Side-chain substitutions in a nanobody against a TonB C-terminal domain

The target is a TonB C-terminal domain-containing protein from Gammaproteobacteria.

Target sequence: MLERTQRPRRKFISASTKEYKYASYMDAWRRKVERVGNLNYPKEAKRLNLSGSLRLDVALNKDGTINEITLRKSSGEKLLDDAAIKIVELAAPFSPFPENIENQVDVLHILRTWQFINNRSFR

Starting nanobody, numbered sequentially along the chain: QVQLVESGGGLVRTGGSLRLSCAASGSSVSFYFAKWYRQAPGLQREWIATIFSDGTTKYASSVEGRFTGSRENEETVYLYLNNLEPEDTAVYYCEVLVAGSTRRYWGQGTQVTVSS

The predicted pose of the binder on its target:
Amino acid sequence: MLERTQRPRRKFISASTKEYKYASYMDAWRRKVERVGNLNYPKEAKRLNLSGSLRLDVALNKDGTINEITLRKSSGEKLLDDAAIKIVELAAPFSPFPENIENQVDVLHILRTWQFINNRSFR
Amino acid sequence: QVQLVESGGGLVRTGGSLRLSCAASGSSVSFYFAKWYRQAPGLQREWIATIFSDGTTKYASSVEGRFTGSRENEETVYLYLNNLEPEDTAVYYCEVLVAGSTRRYWGQGTQVTVSS
Repeated sequence: MLERTQRPRRKFISASTKEYKYASYMDAWRRKVERVGNLNYPKEAKRLNLSGSLRLDVALNKDGTINEITLRKSSGEKLLDDAAIKIVELAAPFSPFPENIENQVDVLHILRTWQFINNRSFR
Repeated sequence: QVQLVESGGGLVRTGGSLRLSCAASGSSVSFYFAKWYRQAPGLQREWIATIFSDGTTKYASSVEGRFTGSRENEETVYLYLNNLEPEDTAVYYCEVLVAGSTRRYWGQGTQVTVSS
């Protein structure tokens, strides 16, 4: 199925984003991903006592479904990279955009460094 | 450049079984996850299963207990369709997120037809 050629309005946000509507949305999104990640912490990472961090770019559609997931910086451990991507996929779908974002943004890119800490905490 | 090929569809009687496969064309391709969807005539495309790189799976309630997804290797996943009903008639698609890529890839689909 061909997607119609229409340039979507894309917005990139991160922990440095100050504007309240985006910071508020990202904070709620982060809390859900953290909760899911801690409930689904990878068993092999626990067994192997692996720690590390990676950067993900998670692009969301207006309805809160995942548009795209991009691994921007690997942790150096495939097991941790795969686990982070699985956690984001398990946490989807996310909240739909509130109206003040929906009116301006078609795809919201959330860039965040995720950490697997002491084989027990994902943040 | 990655191409996906779904296969294994066909005509089967009610109560029958099929095994669908989704294979990446090309060398050294692996998935972060693969998803199965289906689209019956006149309906929207429906997510039915996700297979993760660690072999774990997740299913839509409409197929849980009857369909089983599995990962054969880094390039190929299967979907086992059991106890098929006429309502399962659809084109079945696979979508993958390939490791090391920023893009998702889709196959062309494989037709499943369940007769009475």

All structures and outcomes here are computed predictions, and none comes from a measurement.

1. The first mutant combines Ser53→Asn in the nanobody's CDR2 with Leu97→Gly in CDR3. In the starting design, which is the parent, Ser53 hydrogen-bonds to Asp82 on a target helix, and Leu97 rests against Ile69 on a target strand. The pair is predicted to weaken binding greatly. No reliable binding arrangement emerges, so there are no new contacts to inspect. Glycine removes a hydrophobic side chain and loosens the backbone, a plausible cost, but its effect cannot be separated from that of the asparagine.

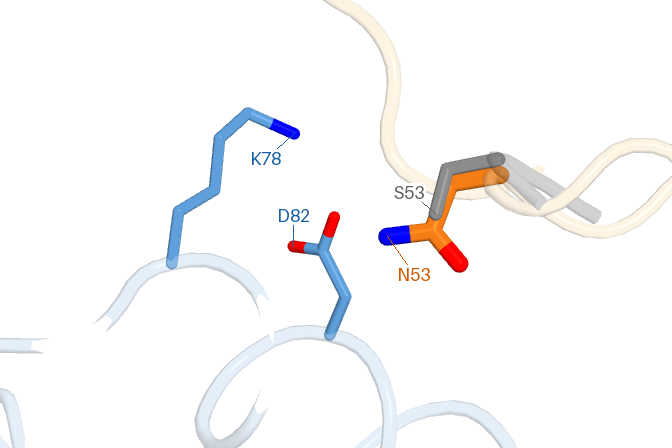
Ser53→Asn overlaid on the parent's pose near target Lys78 and Asp82, with the old side chain gray, the new one orange and the target's residues blue. Here and below, any dashes link polar atoms that lie close in one sampled model; the text goes by what most predictions agree on, which may be fewer bonds.

2. Next come Phe52→Leu in CDR2 and Leu97→Pro in CDR3. The Phe52 ring lies against Lys86, Glu89 and Leu90 of the target helix, while Leu97 meets target Ile69. Predicted binding is sharply reduced, and the nanobody's placement becomes uncertain. Leucine offers less flat surface than phenylalanine, and proline restricts the backbone and removes its amide hydrogen. Either could be responsible.

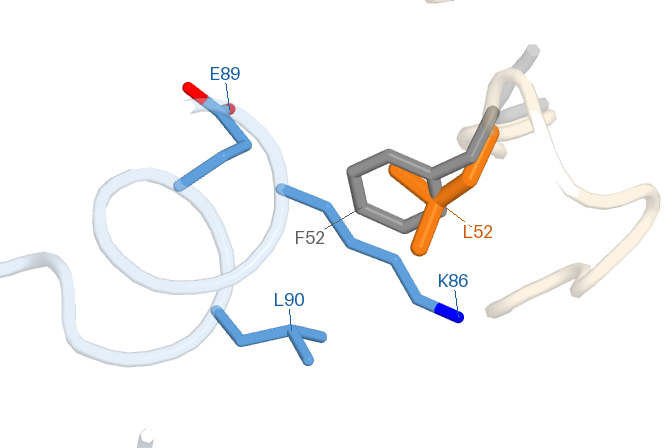
Phe52→Leu superimposed on the parent's pose, with target Lys86, Glu89 and Leu90.

3. Both substitutions in this mutant fall in CDR3: Thr102→Val and Arg104→Trp. Thr102 sits against target Thr70, and Arg104 forms a salt bridge with target Glu89. The result is a large predicted loss, with no dependable model of the complex. Valine keeps the shape of threonine without its hydroxyl, and tryptophan replaces a flexible charge with a bulky ring. Together they may make the loop too hydrophobic or crowded for its polar neighbours on the target.

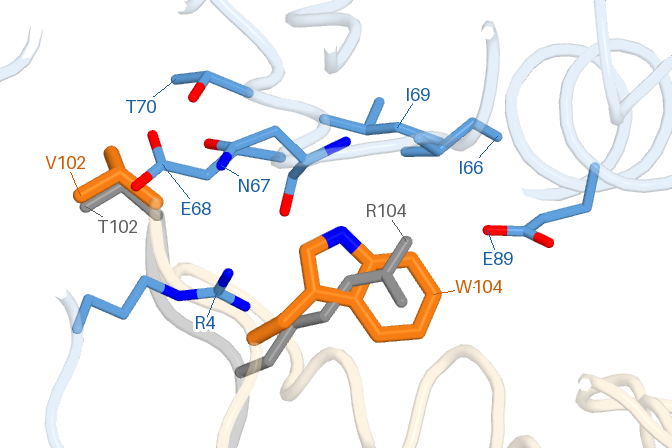
Arg104→Trp and Thr102→Val, with target residues including Ile66, Thr70 and Glu89.

4. Ser53→Arg is paired with Thr102→Ser, changing the residue that hydrogen-bonds to target Asp82 and the one that touches target Thr70. The modelled interface improves, and this mutant becomes the parent. Arg53 lies against Asp82 and forms a salt bridge with it, although it also approaches the like charge of target Lys78. Ser102 keeps the contact with Thr70. The new charge pair is the more obvious explanation, but neither substitution is tested alone here.

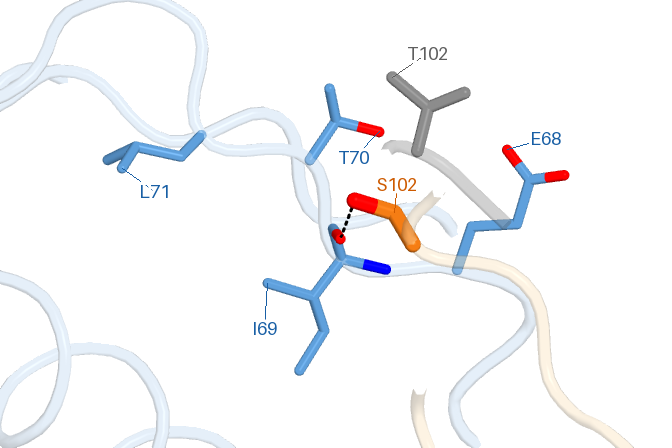
Thr102→Ser beside target Glu68, Ile69, Thr70 and Leu71.

5. In CDR1, Tyr32→Phe accompanies Phe33→Arg. The parent's Tyr32 contacts target Ile85, and its Phe33 contacts target Glu89. This combination is predicted to diminish binding severely, and the model cannot place the nanobody with confidence. Arginine might seem a natural partner for Glu89, but nanobody Lys35 already pairs with that glutamate in the starting design. Added positive charge, loss of the Phe33 ring or loss of the Tyr32 hydroxyl could each contribute.

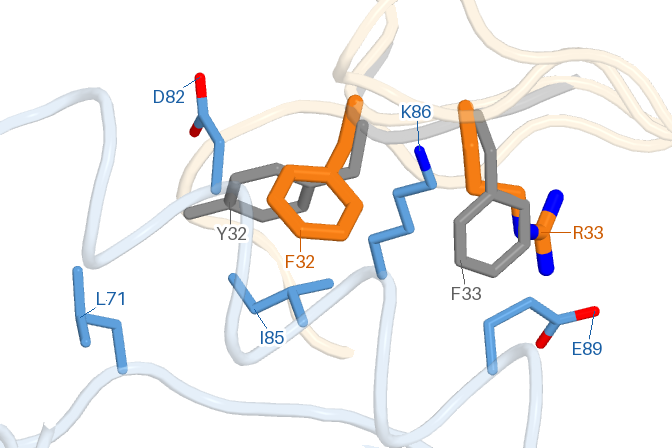
Phe33→Arg and Tyr32→Phe laid onto the parent's pose, with target residues including Asp82, Ile85 and Glu89.

6. This mutant carries Phe52→Leu and Arg53→Thr, side by side in CDR2. Phe52 covers target Lys86, Glu89 and Leu90, and Arg53 pairs with target Asp82 near Lys78. The modelled interface deteriorates badly, leaving no trustworthy pose. Both replacements are smaller, and threonine cannot form a salt bridge, so the loop probably gives up surface contact and electrostatic attraction at once.

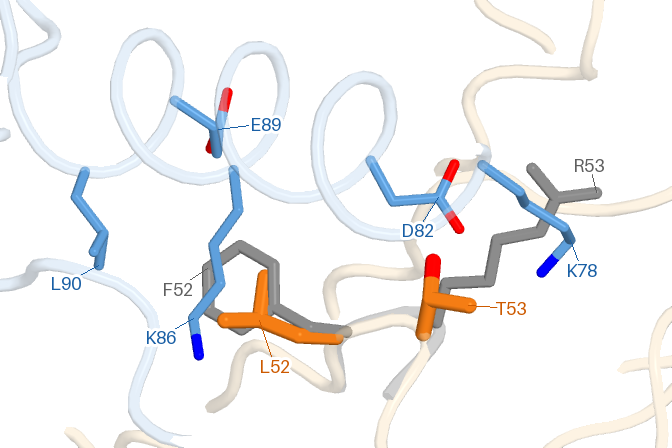
Phe52→Leu and Arg53→Thr overlaid on the parent's pose, with target Lys78, Asp82, Lys86, Glu89 and Leu90.

7. The single substitution Thr56→Glu alters a CDR2 residue that hydrogen-bonds to target Lys86. Predicted binding is essentially unchanged, and the parent keeps its threonine. Glu56 lies along Lys86 and makes a salt bridge with it. A charge pair need not be worth more than the hydrogen bond it replaces: burying charge costs interactions with water, and this lysine may already be well served by nanobody Asp54.

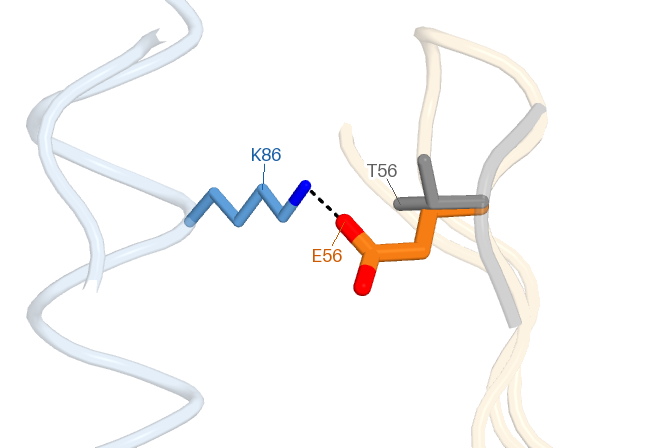
Thr56→Glu next to target Lys86.

8. Phe33→Tyr adds a hydroxyl to the CDR1 ring that rests on target Glu89. A large predicted loss follows. Tyr33 still touches Glu89 and now hydrogen-bonds to it, but the nanobody shifts on the target. One inference is that the hydroxyl cannot be accommodated in the original arrangement, so the new bond comes at the expense of the overall fit.

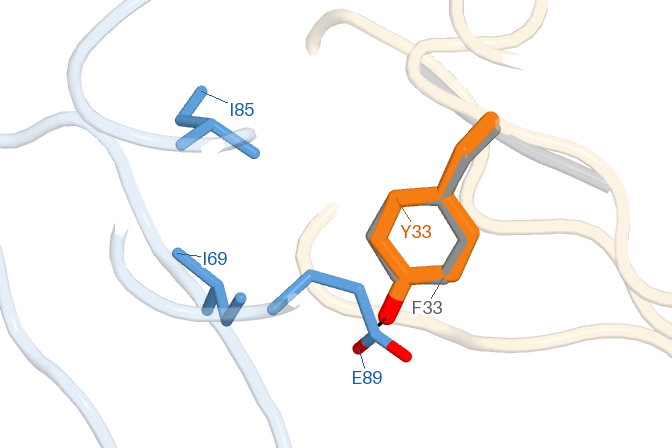
Phe33→Tyr with target Ile69, Ile85 and Glu89.

9. Arg104→Pro changes a CDR3 residue that, in the current parent, only grazes target Ile66 and Asn67, having paired with Glu89 in the starting design. Predicted binding stays about the same, so proline is not carried forward. Pro104 just brushes Asn67. Elsewhere, nanobody Phe33 gains contact with target Ile85, Arg103 meets target Glu68, and the Ser102 backbone hydrogen-bonds to the backbone of target Ile69. These additions bring no net benefit, but the arginine appears dispensable in this parent.

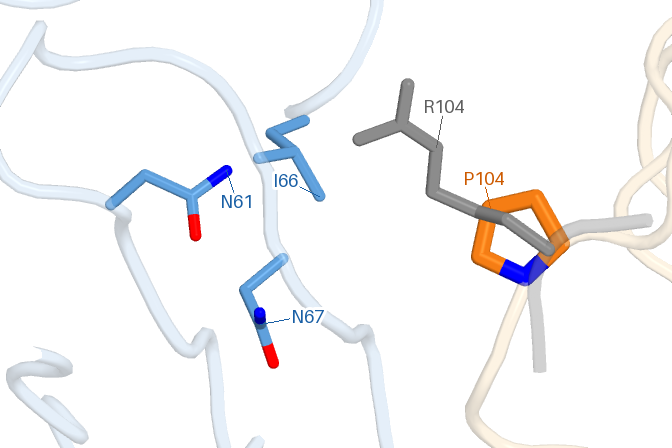
Arg104→Pro near target Asn61, Ile66 and Asn67.

10. Here Phe52→Tyr joins Arg53→Thr. The original residues contact the target helix, Phe52 at Lys86, Glu89 and Leu90, and Arg53 at Asp82. The mutant is predicted to weaken binding drastically, and its position on the target is unresolved. Keeping an aromatic ring at 52 is therefore not enough alongside Thr53. Loss of the salt bridge, shared with mutant 6, is a likely factor, though the added hydroxyl may also interfere.

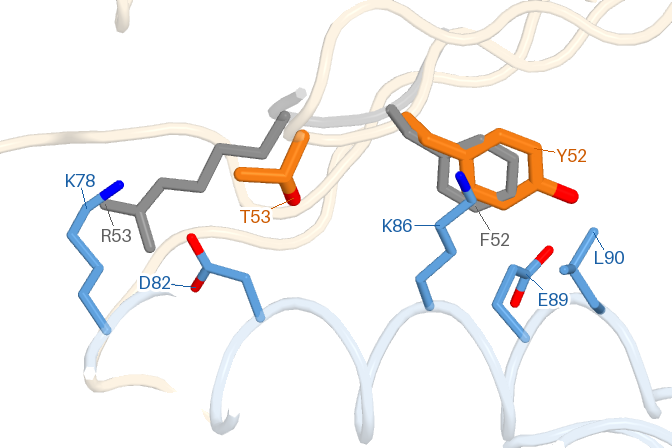
Phe52→Tyr and Arg53→Thr superimposed on the parent's pose, with target Lys78, Asp82, Lys86, Glu89 and Leu90.

11. Phe52→Val, on its own, replaces the ring that spans target Lys86, Glu89 and Leu90. Predicted binding is greatly reduced. Val52 reaches Lys86 and Leu90 but not Glu89, and the nanobody moves. Its Phe33 picks up target Ile85 and Lys86, and its Lys35 hydrogen-bonds to the Glu89 backbone, but Arg53 leaves Asp82 and Lys78 altogether. The phenyl ring thus seems both to cover the helix and to hold the neighbouring salt bridge in position.

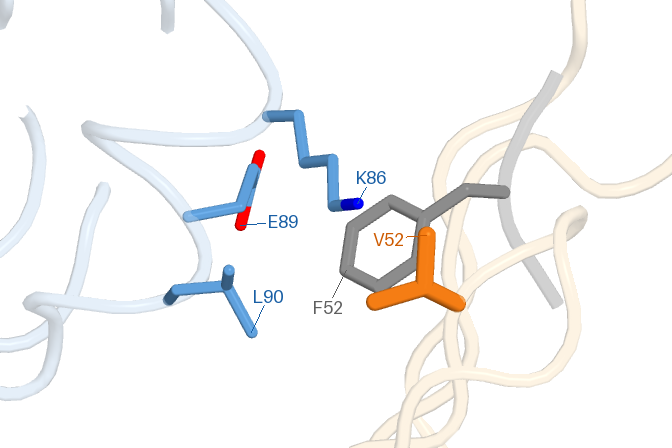
Phe52→Val against target Lys86, Glu89 and Leu90.

12. Asp54→Glu and Lys58→Phe are made together in CDR2. Asp54 forms a salt bridge with target Lys86, while Lys58 makes only glancing contact with target Leu90. The outcome is a heavy predicted loss, without a credible bound structure. Glutamate preserves the charge but may be too long for the geometry, and a rigid ring at 58 may fit poorly despite the nearby leucine. The two possibilities cannot be told apart.

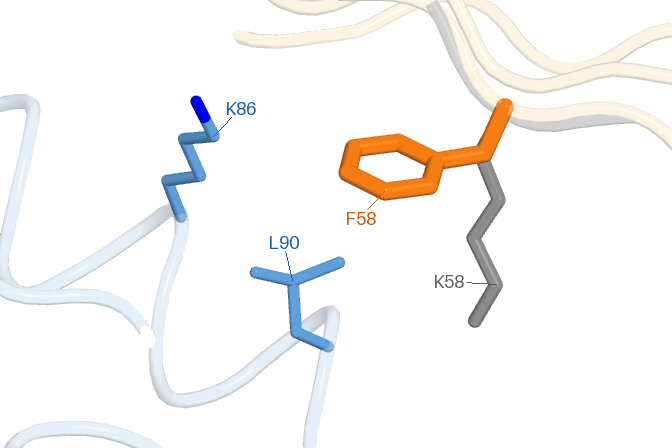
Lys58→Phe laid onto the parent's pose, with target Lys86 and Leu90.

13. Thr56→Glu returns, this time with Lys58→Arg. In the parent, Thr56 hydrogen-bonds to target Lys86, and Lys58 scarcely reaches target Leu90. The pair is predicted to strengthen binding, and both substitutions pass into the new parent. Glu56 again lies against Lys86 and forms a salt bridge, while Arg58 settles onto Leu90. Because Glu56 alone made no clear difference in mutant 7, the gain probably depends on Arg58, by itself or together with the glutamate. Arginine's longer reach and flat guanidinium group could explain the fuller contact.

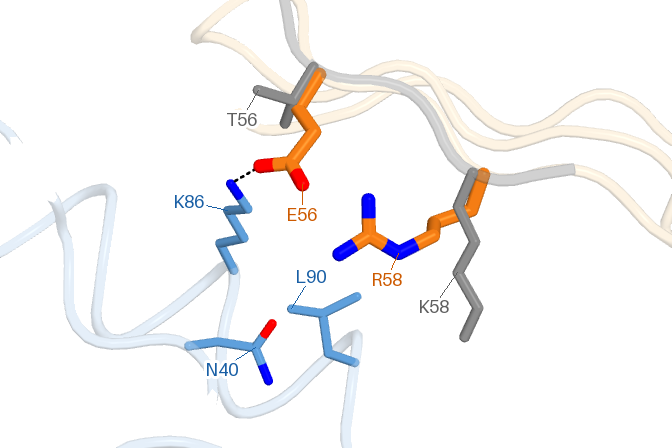
Thr56→Glu and Lys58→Arg with target Asn40, Lys86 and Leu90.

14. Ala99→Val enlarges a CDR3 side chain that has no persistent contact with the target. The substitution is predicted to boost binding, and the mutant takes over as parent. Val99 makes no persistent contact either, so the contacts do not explain the gain. A branched side chain might steady the loop, but that is conjecture.

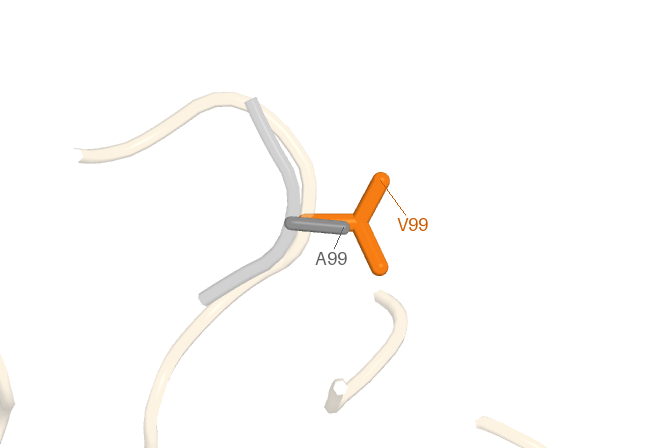
Ala99→Val, with no target residue close enough to be drawn.

15. Lys35→Glu in CDR1 is combined with Ser102→His in CDR3. Lys35 lies against target Glu89 and forms a salt bridge with it, and Ser102 touches target Thr70. The modelled interface deteriorates severely, and no convincing complex is found. Reversing the charge at 35 would turn attraction to Glu89 into repulsion, which is a likely cause. Histidine may also crowd the target strand.

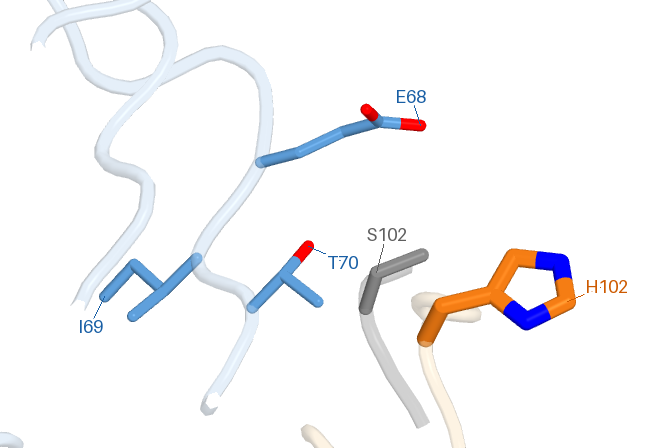
Ser102→His overlaid on the parent's pose, with target Glu68, Ile69 and Thr70.

16. Lys35→Val alone puts a short, neutral side chain in place of the salt-bridge partner of target Glu89. Predicted binding is reduced, though less than in the previous mutant. Val35 hardly reaches Glu89, and nanobody Glu56 no longer lies snugly against target Lys86. The comparison suggests that the length and positive charge of lysine help here, even against a replacement that brings no repulsion.

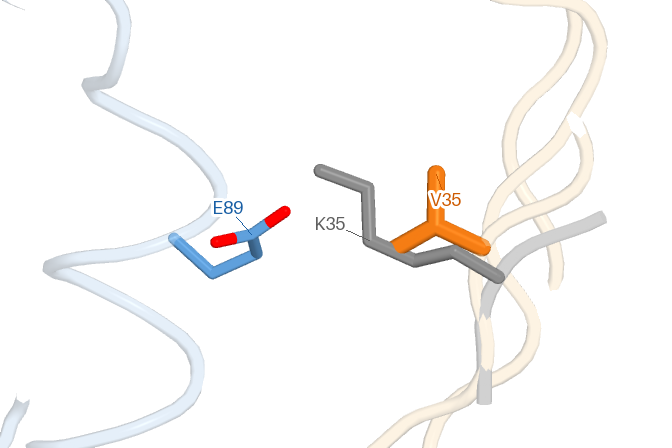
Lys35→Val beside target Glu89.

17. This mutant has Tyr32→Leu in CDR1 and Arg58→Met in CDR2. Tyr32 rests on target Asp82 and Ile85, and Arg58 on target Leu90. The substitutions are predicted to diminish binding greatly, and the binding orientation is left in doubt. Both new residues are hydrophobic, yet that is not sufficient beside isoleucine and leucine. The broad, polar-ended shapes of tyrosine and arginine may fit better, although their separate contributions are unknown.

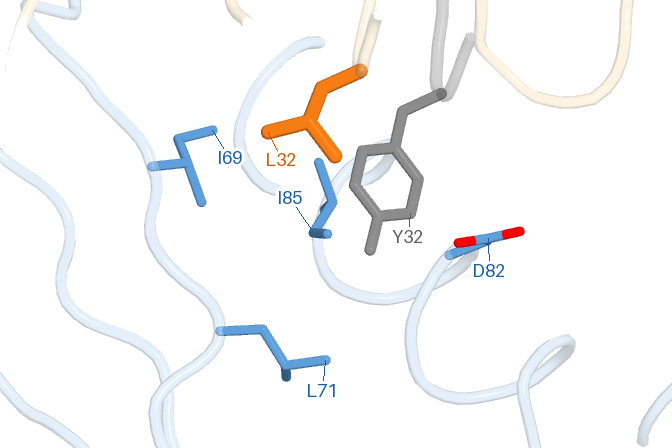
Tyr32→Leu with target Ile69, Leu71, Asp82 and Ile85.

18. Arg53→Asn changes the CDR2 residue that lies against target Lys78 and Asp82 and forms a salt bridge with the latter. There is a large predicted loss, and the parent is retained. Asn53 makes only a hydrogen bond to Asp82, much as the original serine did. This single substitution indicates that arginine's charge and reach outweigh any repulsion from Lys78, consistent with the losses in both Thr53 mutants.

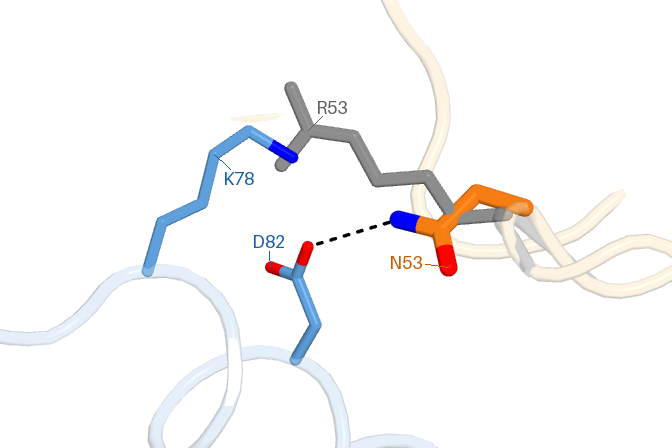
Arg53→Asn near target Lys78 and Asp82.

The best design overall is mutant 14, which carries Ser53→Arg, Thr56→Glu, Lys58→Arg, Ala99→Val and Thr102→Ser. Its interface is modelled with confidence, and its predicted binding is greatly improved over the start.

Final nanobody: QVQLVESGGGLVRTGGSLRLSCAASGSSVSFYFAKWYRQAPGLQREWIATIFRDGETRYASSVEGRFTGSRENEETVYLYLNNLEPEDTAVYYCEVLVVGSSRRYWGQGTQVTVSS

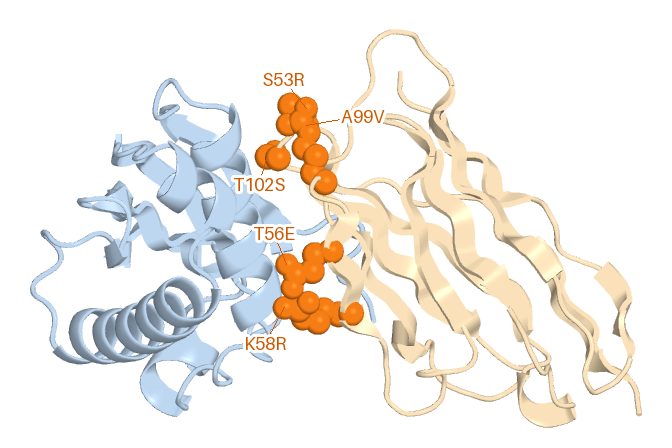
The whole final complex, with the target pale blue, the nanobody pale orange and the side chains that differ from the start as orange spheres.

The predictions favor a binder that covers the target helix from Asp82 to Leu90 with aromatic rings and answers its charges with opposite ones. Phenylalanine is preferred at nanobody position 52, over target Lys86, Glu89 and Leu90, and at 33, over Ile85 and Glu89. Tyr32 adds contact with Asp82 and Ile85, though it is never changed alone. Long, positive side chains suit position 53, where arginine pairs with target Asp82, and position 35, where lysine pairs with target Glu89. Target Lys86 is met by Asp54 and Glu56, the latter showing no predicted benefit by itself, and Arg58 extends the contact to target Leu90.

Along the target strand, the favored design keeps Leu97 against Ile69 and a small serine at 102 against Thr70. Its Arg104 touches target Ile66 and hydrogen-bonds to that residue's backbone, although proline is tolerated there in an earlier parent. Valine is favored over alanine at 99 without a steady contact. The clearest things to avoid are shrinking Phe52, adding a hydroxyl to Phe33, and trading the positive charge at 35 or 53 for a short neutral side chain. A new hydrogen bond or salt bridge does not by itself ensure a predicted gain, least of all when the nanobody shifts on the target.